# Antibody Fv mutations against Enterocin A Immunity

The target was Enterocin A Immunity, from unclassified Lachnospiraceae: MNKFKKDTLLPILYDLALDETTQEDERKIIIDAKNRLETGEDFLTTVSKLKGGLMIVSADHILTENVLKLYSELLRQYPKRDIFGLPGGFIV

The starting Fv, numbered sequentially along each chain: VH: EVQLQQSGAELVRPGALVKLSCKASGFTITDRSMHWVKQRPEQGLELIGWINPRRGITIYDPKFQDKASITADTSSNTAYLQLSSLTSEDTAVYYCARLLGPRNNYWGQGTTLTVSS VL: DIKMTQSPSSMSASLGESVTITCKASRDIDGYLSWYQQKPWKSPKTLIYYTEYLIDGVPSRFSGSGSGQDYSLTISSLESDDTATYYCLQYDTDGATFGSGTKLELK

All structures and changes in binding were computed, not measured.

## VH isoleucine 57 to methionine, VL tyrosine 32 to arginine, VL aspartate 56 to proline

This mutant was expected to reduce affinity sharply against the starting sequence, which remained the working design. VL Tyr32 in CDR-L1 had packed against target Met55, Ile56, Lys80 and Ile83, VH Ile57 had met target Leu86, and VL Asp56 had grazed target Lys28. No reliable pose emerged. Arginine plausibly suited the greasy, lysine-edged patch poorly, though the mutations were not separated.

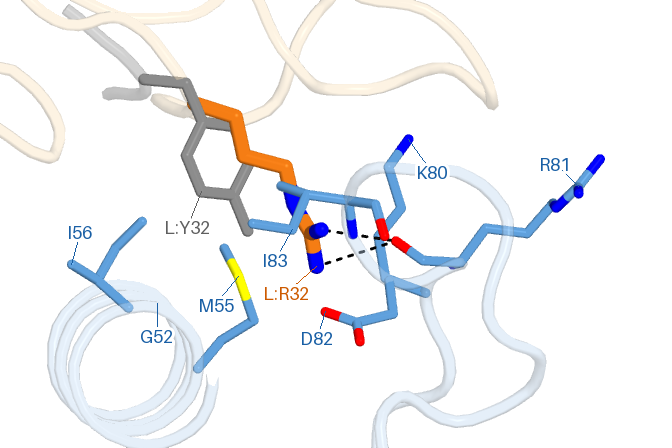
VL tyrosine 32 to arginine near target Met55, Ile56, Lys80 and Ile83, with the old side chain gray, the new orange and the target blue. Here and below, any dashes link polar atoms that lie close in one sampled model; only those that persist from model to model count as bonds in the text.

## VL tyrosine 53 to leucine

Leucine was predicted to impair binding severely. In CDR-L2, the tyrosine had rested on target Ile29, Asp32 and Lys49 and hydrogen-bonded to Asp32. The mutant could not be placed confidently, perhaps because leucine offered neither a flat ring nor a hydroxyl.

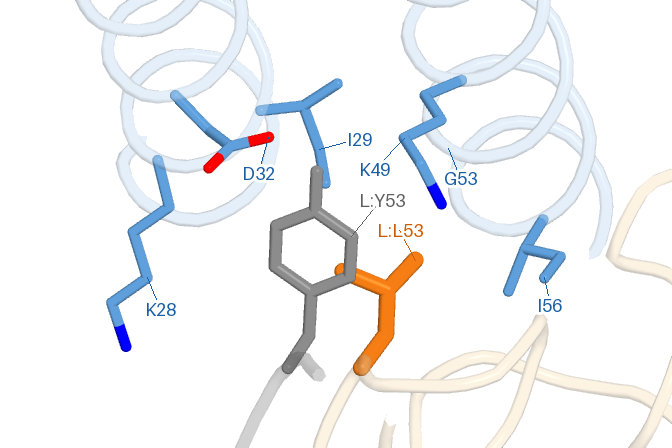
VL tyrosine 53 to leucine beside target Ile29, Asp32 and Lys49.

## VL tyrosine 53 to arginine, tyrosine 91 to valine and threonine 93 to leucine

The combination was inferior by the score. Besides VL Tyr53, it replaced two CDR-L3 residues: Tyr91, which had packed on target Ile56, and Thr93, which had touched target Asp82. Arginine could in principle pair with target Asp32, but no dependable pose showed this, and losing two rings may have outweighed any benefit.

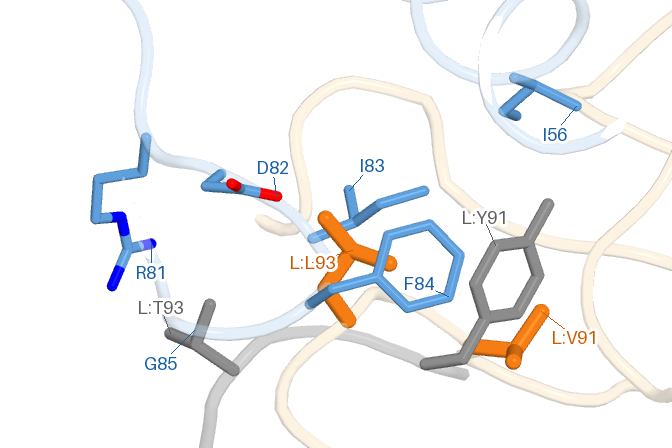
VL threonine 93 to leucine and tyrosine 91 to valine, overlaid on the earlier pose near target Ile56, Asp82 and Phe84.

## VL tyrosine 53 to tryptophan, leucine 54 to isoleucine and tyrosine 91 to aspartate

Predicted affinity fell steeply, and the pose was uncertain. VL Leu54 had bonded to target Lys28 through its backbone, which isoleucine could also offer. More likely liabilities were the bulkier ring without a hydroxyl at VL 53 and the charge at VL 91, beside hydrophobic target Ile56.

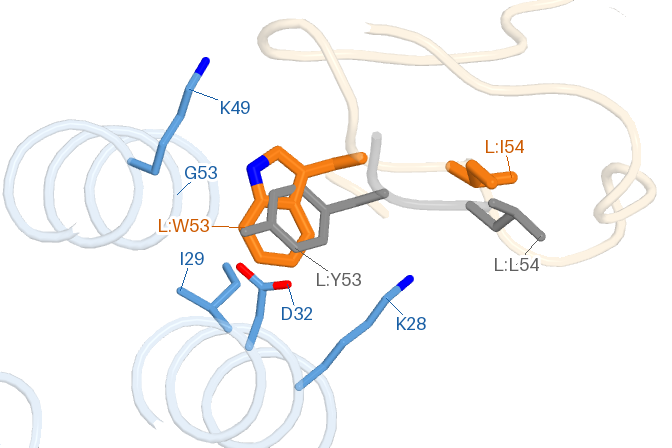
VL tyrosine 53 to tryptophan and leucine 54 to isoleucine near target Lys28, Ile29 and Asp32.

## VH serine 33 to isoleucine, arginine 55 to threonine and glycine 101 to isoleucine

These mutations were predicted to impair binding. VH Ser33 had made no steady contact, VH Arg55 had brushed target Pro87, Gly89 and Phe90, and VH Gly101 had skimmed target Ile56 and Asp60. Such light contacts did not explain the result, and the mutant lacked a trustworthy pose.

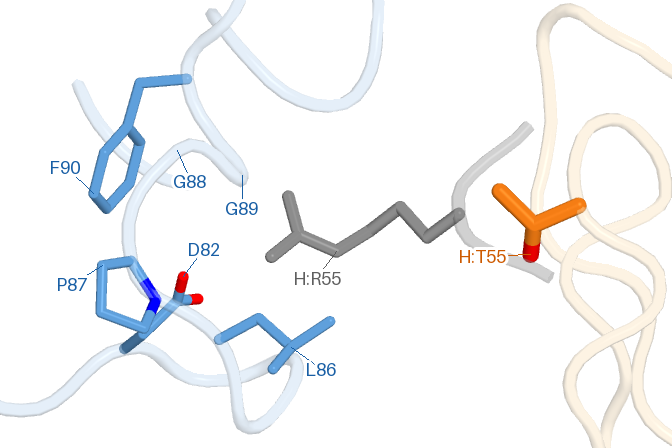
VH arginine 55 to threonine, overlaid on the earlier pose near target Pro87, Gly89 and Phe90.

## VL tyrosine 50 to asparagine

Asparagine was expected to reduce affinity. This CDR-L2 tyrosine had lain across target Lys49, Gly52, Gly53 and Ile56, with hydrogen bonds to Lys49 and the Ser48 backbone. Glycines leave a flat patch on a helix, which a small amide probably could not cover. No convincing pose was found.

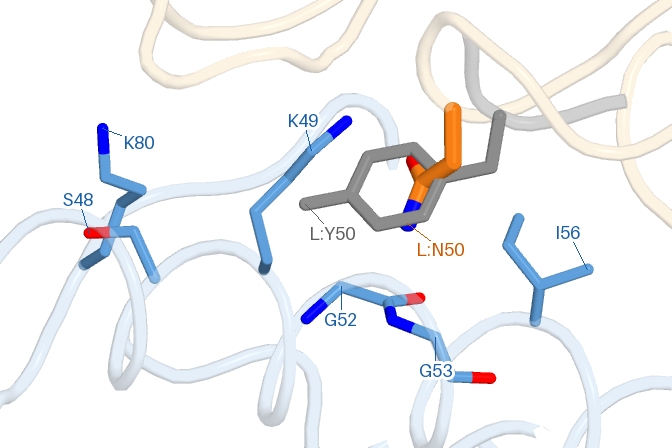
VL tyrosine 50 to asparagine over target Lys49, Gly52, Gly53 and Ile56.

## VH leucine 100 to isoleucine

This CDR-H3 mutant was superior by the score and became the working design. Leucine had packed only on target Phe84, whereas isoleucine reached Ile56 too, suggesting that branching nearer the backbone fitted better between the two hydrophobic residues. Elsewhere, VL Tyr50 gained a hydrogen bond to the target Lys49 backbone, and VL Thr93 lost its packing on target Asp82.

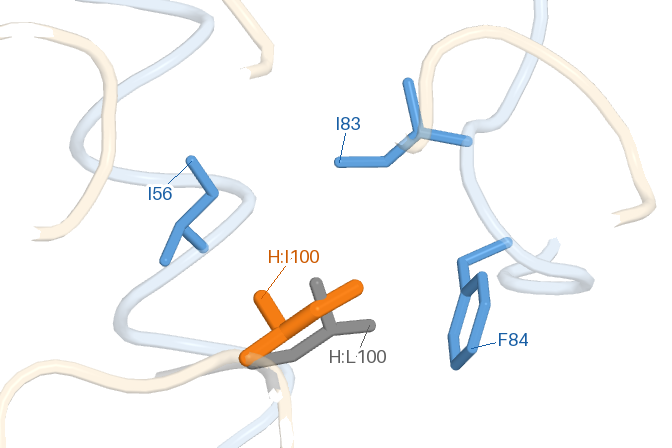
VH leucine 100 to isoleucine beside target Ile56 and Phe84.

## VL tyrosine 91 to isoleucine

Against the new working design, this mutation was predicted to impair binding. The tyrosine now spanned target Ile56 and Phe84, but isoleucine only grazed Ile83, apparently lacking the reach. New packing by VH Arg54 on target Ile62 and VH Arg55 on target Phe84 did not compensate.

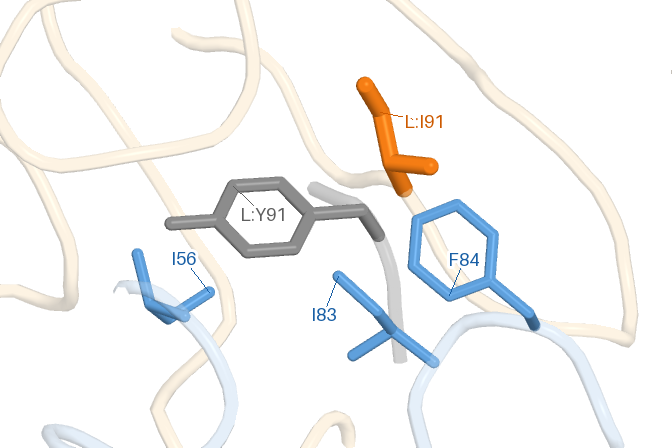
VL tyrosine 91 to isoleucine near target Ile56, Ile83 and Phe84.

## VH proline 102 to arginine, VL aspartate 30 to methionine, VL tyrosine 49 to aspartate

A large drop in affinity was expected for this mutant. VH Pro102 had packed on target Asp25 and Asp60, VL Asp30 had formed a salt bridge with target Lys80, and framework VL Tyr49 had covered target Ile56. Loop rigidity, a charge pair and hydrophobic cover were probably lost together, but no firm pose emerged to confirm it.

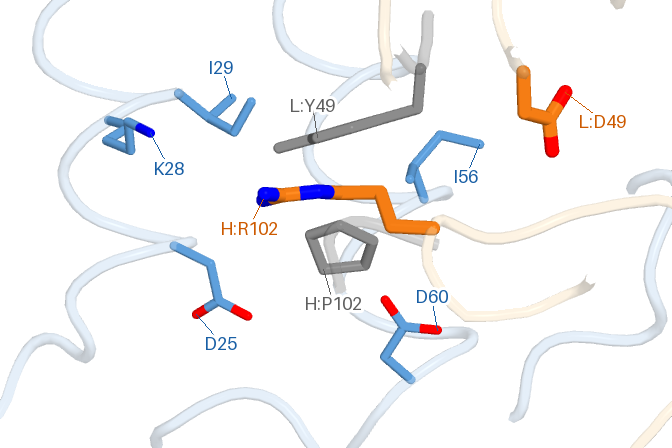
VH proline 102 to arginine and VL tyrosine 49 to aspartate near target Asp25, Ile56 and Asp60.

## VL tyrosine 53 to glycine

Glycine was far inferior by the score. It removed the side chain that packed on target Lys28, Ile29, Asp32 and Lys49 and bonded to Asp32, and the pose became uncertain. As with leucine, the site appeared to need both ring and hydroxyl.

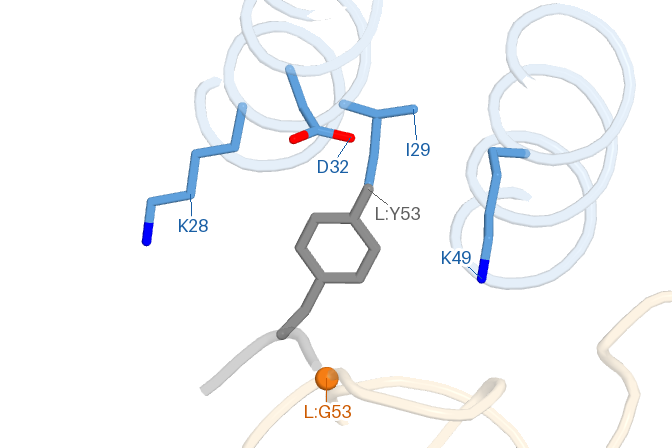
VL tyrosine 53 to glycine beside target Lys28, Ile29, Asp32 and Lys49.

## VL tyrosine 50 to lysine

Lysine was predicted to impair binding greatly, with no credible pose. Like asparagine, it had no ring to lay over target Gly52 and Gly53. Repulsion from target Lys49, to which the tyrosine had hydrogen-bonded, may have added to the cost.

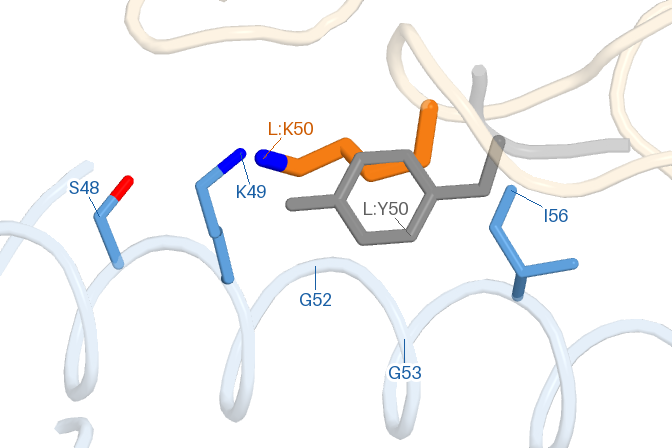
VL tyrosine 50 to lysine near target Lys49, Gly52 and Gly53.

## VL tyrosine 91 to valine

Tested alone, valine was expected to reduce affinity. It kept target Phe84 but lost Ile56, again suggesting that a short side chain could not span the two. VL Tyr50 also lost its bond to the target Lys49 backbone, and gains elsewhere, including a hydrogen bond from VH Asn104 to target Asp60, fell short.

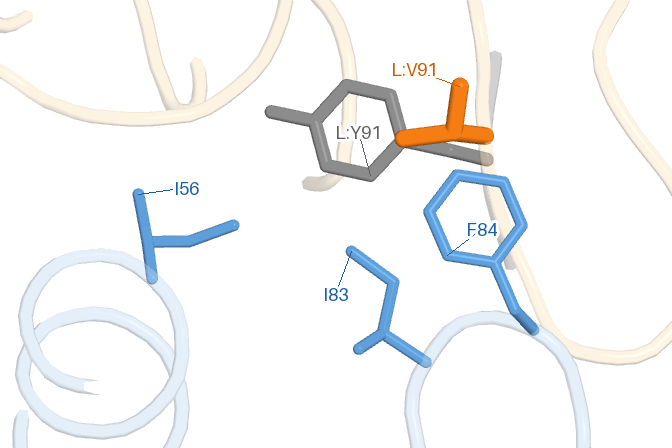
VL tyrosine 91 to valine near target Ile56 and Phe84.

## VH arginine 98 to threonine

By the score, threonine was markedly inferior. The arginine, at the base of CDR-H3, had formed a salt bridge with target Asp60, which a short, neutral side chain could not replace. The mutant had no reliable placement, consistent with that charge pair anchoring the loop.

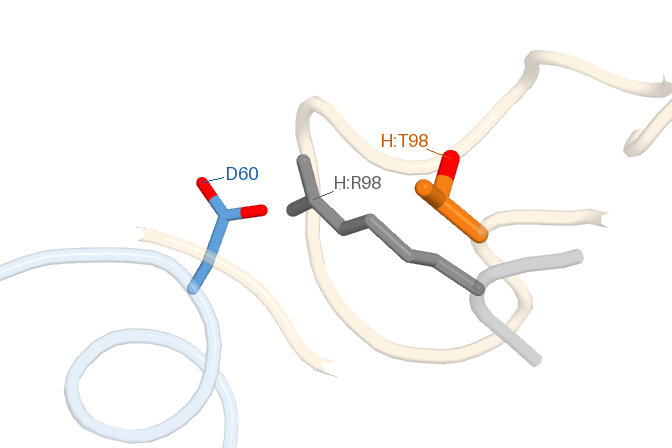
VH arginine 98 to threonine beside target Asp60.

## VH arginine 55 to leucine, VH proline 102 to asparagine, VL threonine 93 to aspartate

This set was expected to reduce affinity substantially. VH Arg55 had only brushed target Ile91, and VL Thr93 target Arg81 and Phe84, while VH Pro102 had sat against target Asp25 and Asp60. The proline's loss was a plausible cause, but it was never tested alone and the mutant's pose was unresolved.

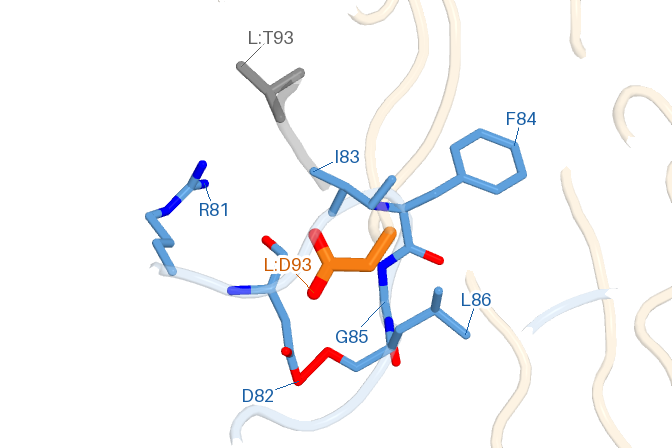
VL threonine 93 to aspartate, overlaid on the earlier pose near target Arg81, Asp82 and Phe84.

## VH tyrosine 106 to arginine

Predicted affinity was essentially unchanged, and the mutation was not kept. The CDR-H3 tyrosine had skimmed target Asp60, and arginine found no steady partner. The backbones of VH Arg103 and Asn104 gained hydrogen bonds to target Asp60, perhaps offsetting lost packing of VL Tyr32 on target Ile83 and VL Tyr91 on target Ile56.

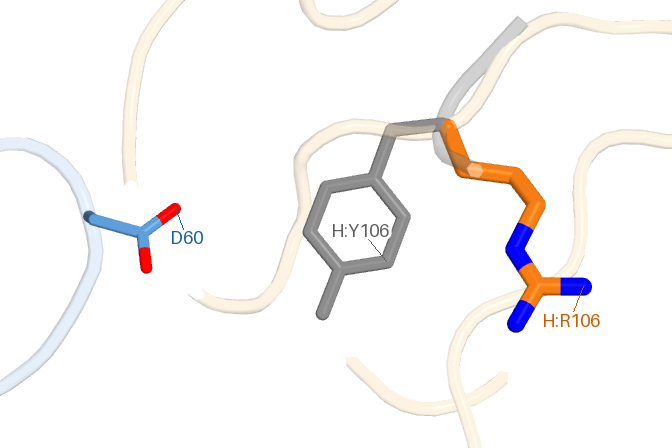
VH tyrosine 106 to arginine near target Asp60.

## VH arginine 32 to histidine, VH asparagine 104 to leucine, VL glycine 95 to asparagine

This mutant was expected to enhance affinity greatly and became the working design. In CDR-H1, VH Arg32 had held target Asp60 by a salt bridge and a bond to its backbone. Histidine gave those up but still packed on Asp60 and bonded to the target Ala59 backbone. In CDR-H3, VH Asn104 had made no steady contact, whereas leucine packed on target Asp60 and bonded to it through the main chain. VL 95 had no lasting contact before or after.

Further hydrogen bonds joined the VH Arg103 backbone to target Asp60, VL Asp30 to target Ser48, and VL Asp94 to the target Phe84 backbone. Closer enclosure of Asp60 may have helped, but no single mutation could be credited.

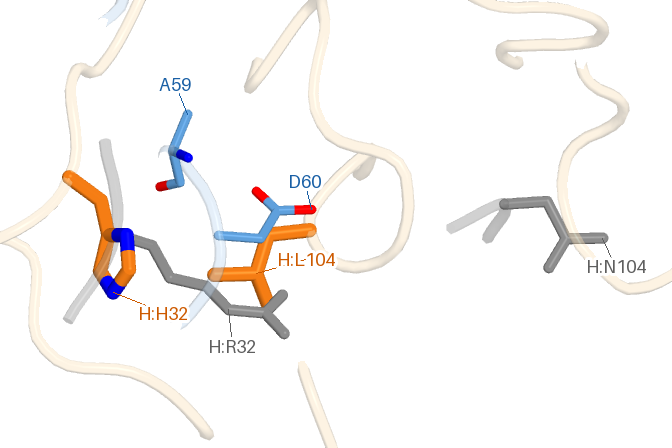
VH arginine 32 to histidine and asparagine 104 to leucine beside target Ala59 and Asp60.

## The final design and the target's preferences

The best design carried VH His32, Ile100 and Leu104 and VL Asn95: VH: EVQLQQSGAELVRPGALVKLSCKASGFTITDHSMHWVKQRPEQGLELIGWINPRRGITIYDPKFQDKASITADTSSNTAYLQLSSLTSEDTAVYYCARLIGPRLNYWGQGTTLTVSS VL: DIKMTQSPSSMSASLGESVTITCKASRDIDGYLSWYQQKPWKSPKTLIYYTEYLIDGVPSRFSGSGSGQDYSLTISSLESDDTATYYCLQYDTDNATFGSGTKLELK

It was far superior to the start by the score, with a moderately confident modelled interface.

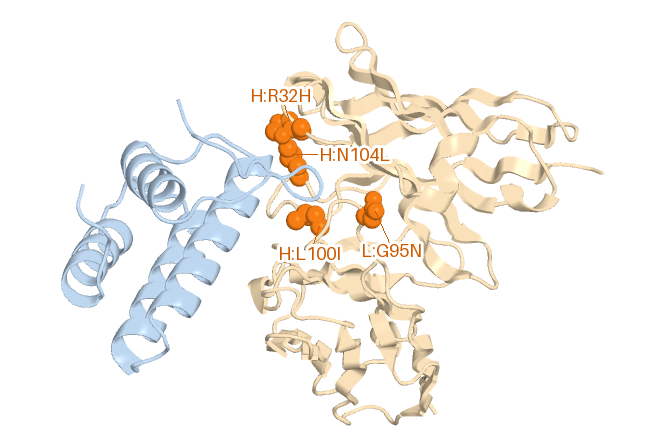
The final complex, with the target pale blue, the Fv pale orange and side chains that differ from the start as orange spheres.

The predictions favored tyrosines against the target's helices: VL Tyr50 over Gly52 and Gly53, and VL Tyr53 on Ile29 with a hydrogen bond to Asp32. Target Ile56 and Phe84 called for hydrophobic side chains able to touch both, as VH Ile100 and VL Tyr91 did. VL Tyr32 and Tyr49 added cover on target Ile56, although they were changed only in combinations.

At target Asp60, the models favored a salt bridge from VH Arg98, surrounded by packing from VH His32, Pro102 and Leu104 and by backbone hydrogen bonds from CDR-H3. VH Arg103 paired with target Asp25, and VL Glu52 with target Arg36 and Lys49, but neither was varied. The predictions argued against shrinking the contact tyrosines, removing VH Arg98 and, less certainly, replacing VH Pro102 or placing charges against the hydrophobic patch around target Ile56.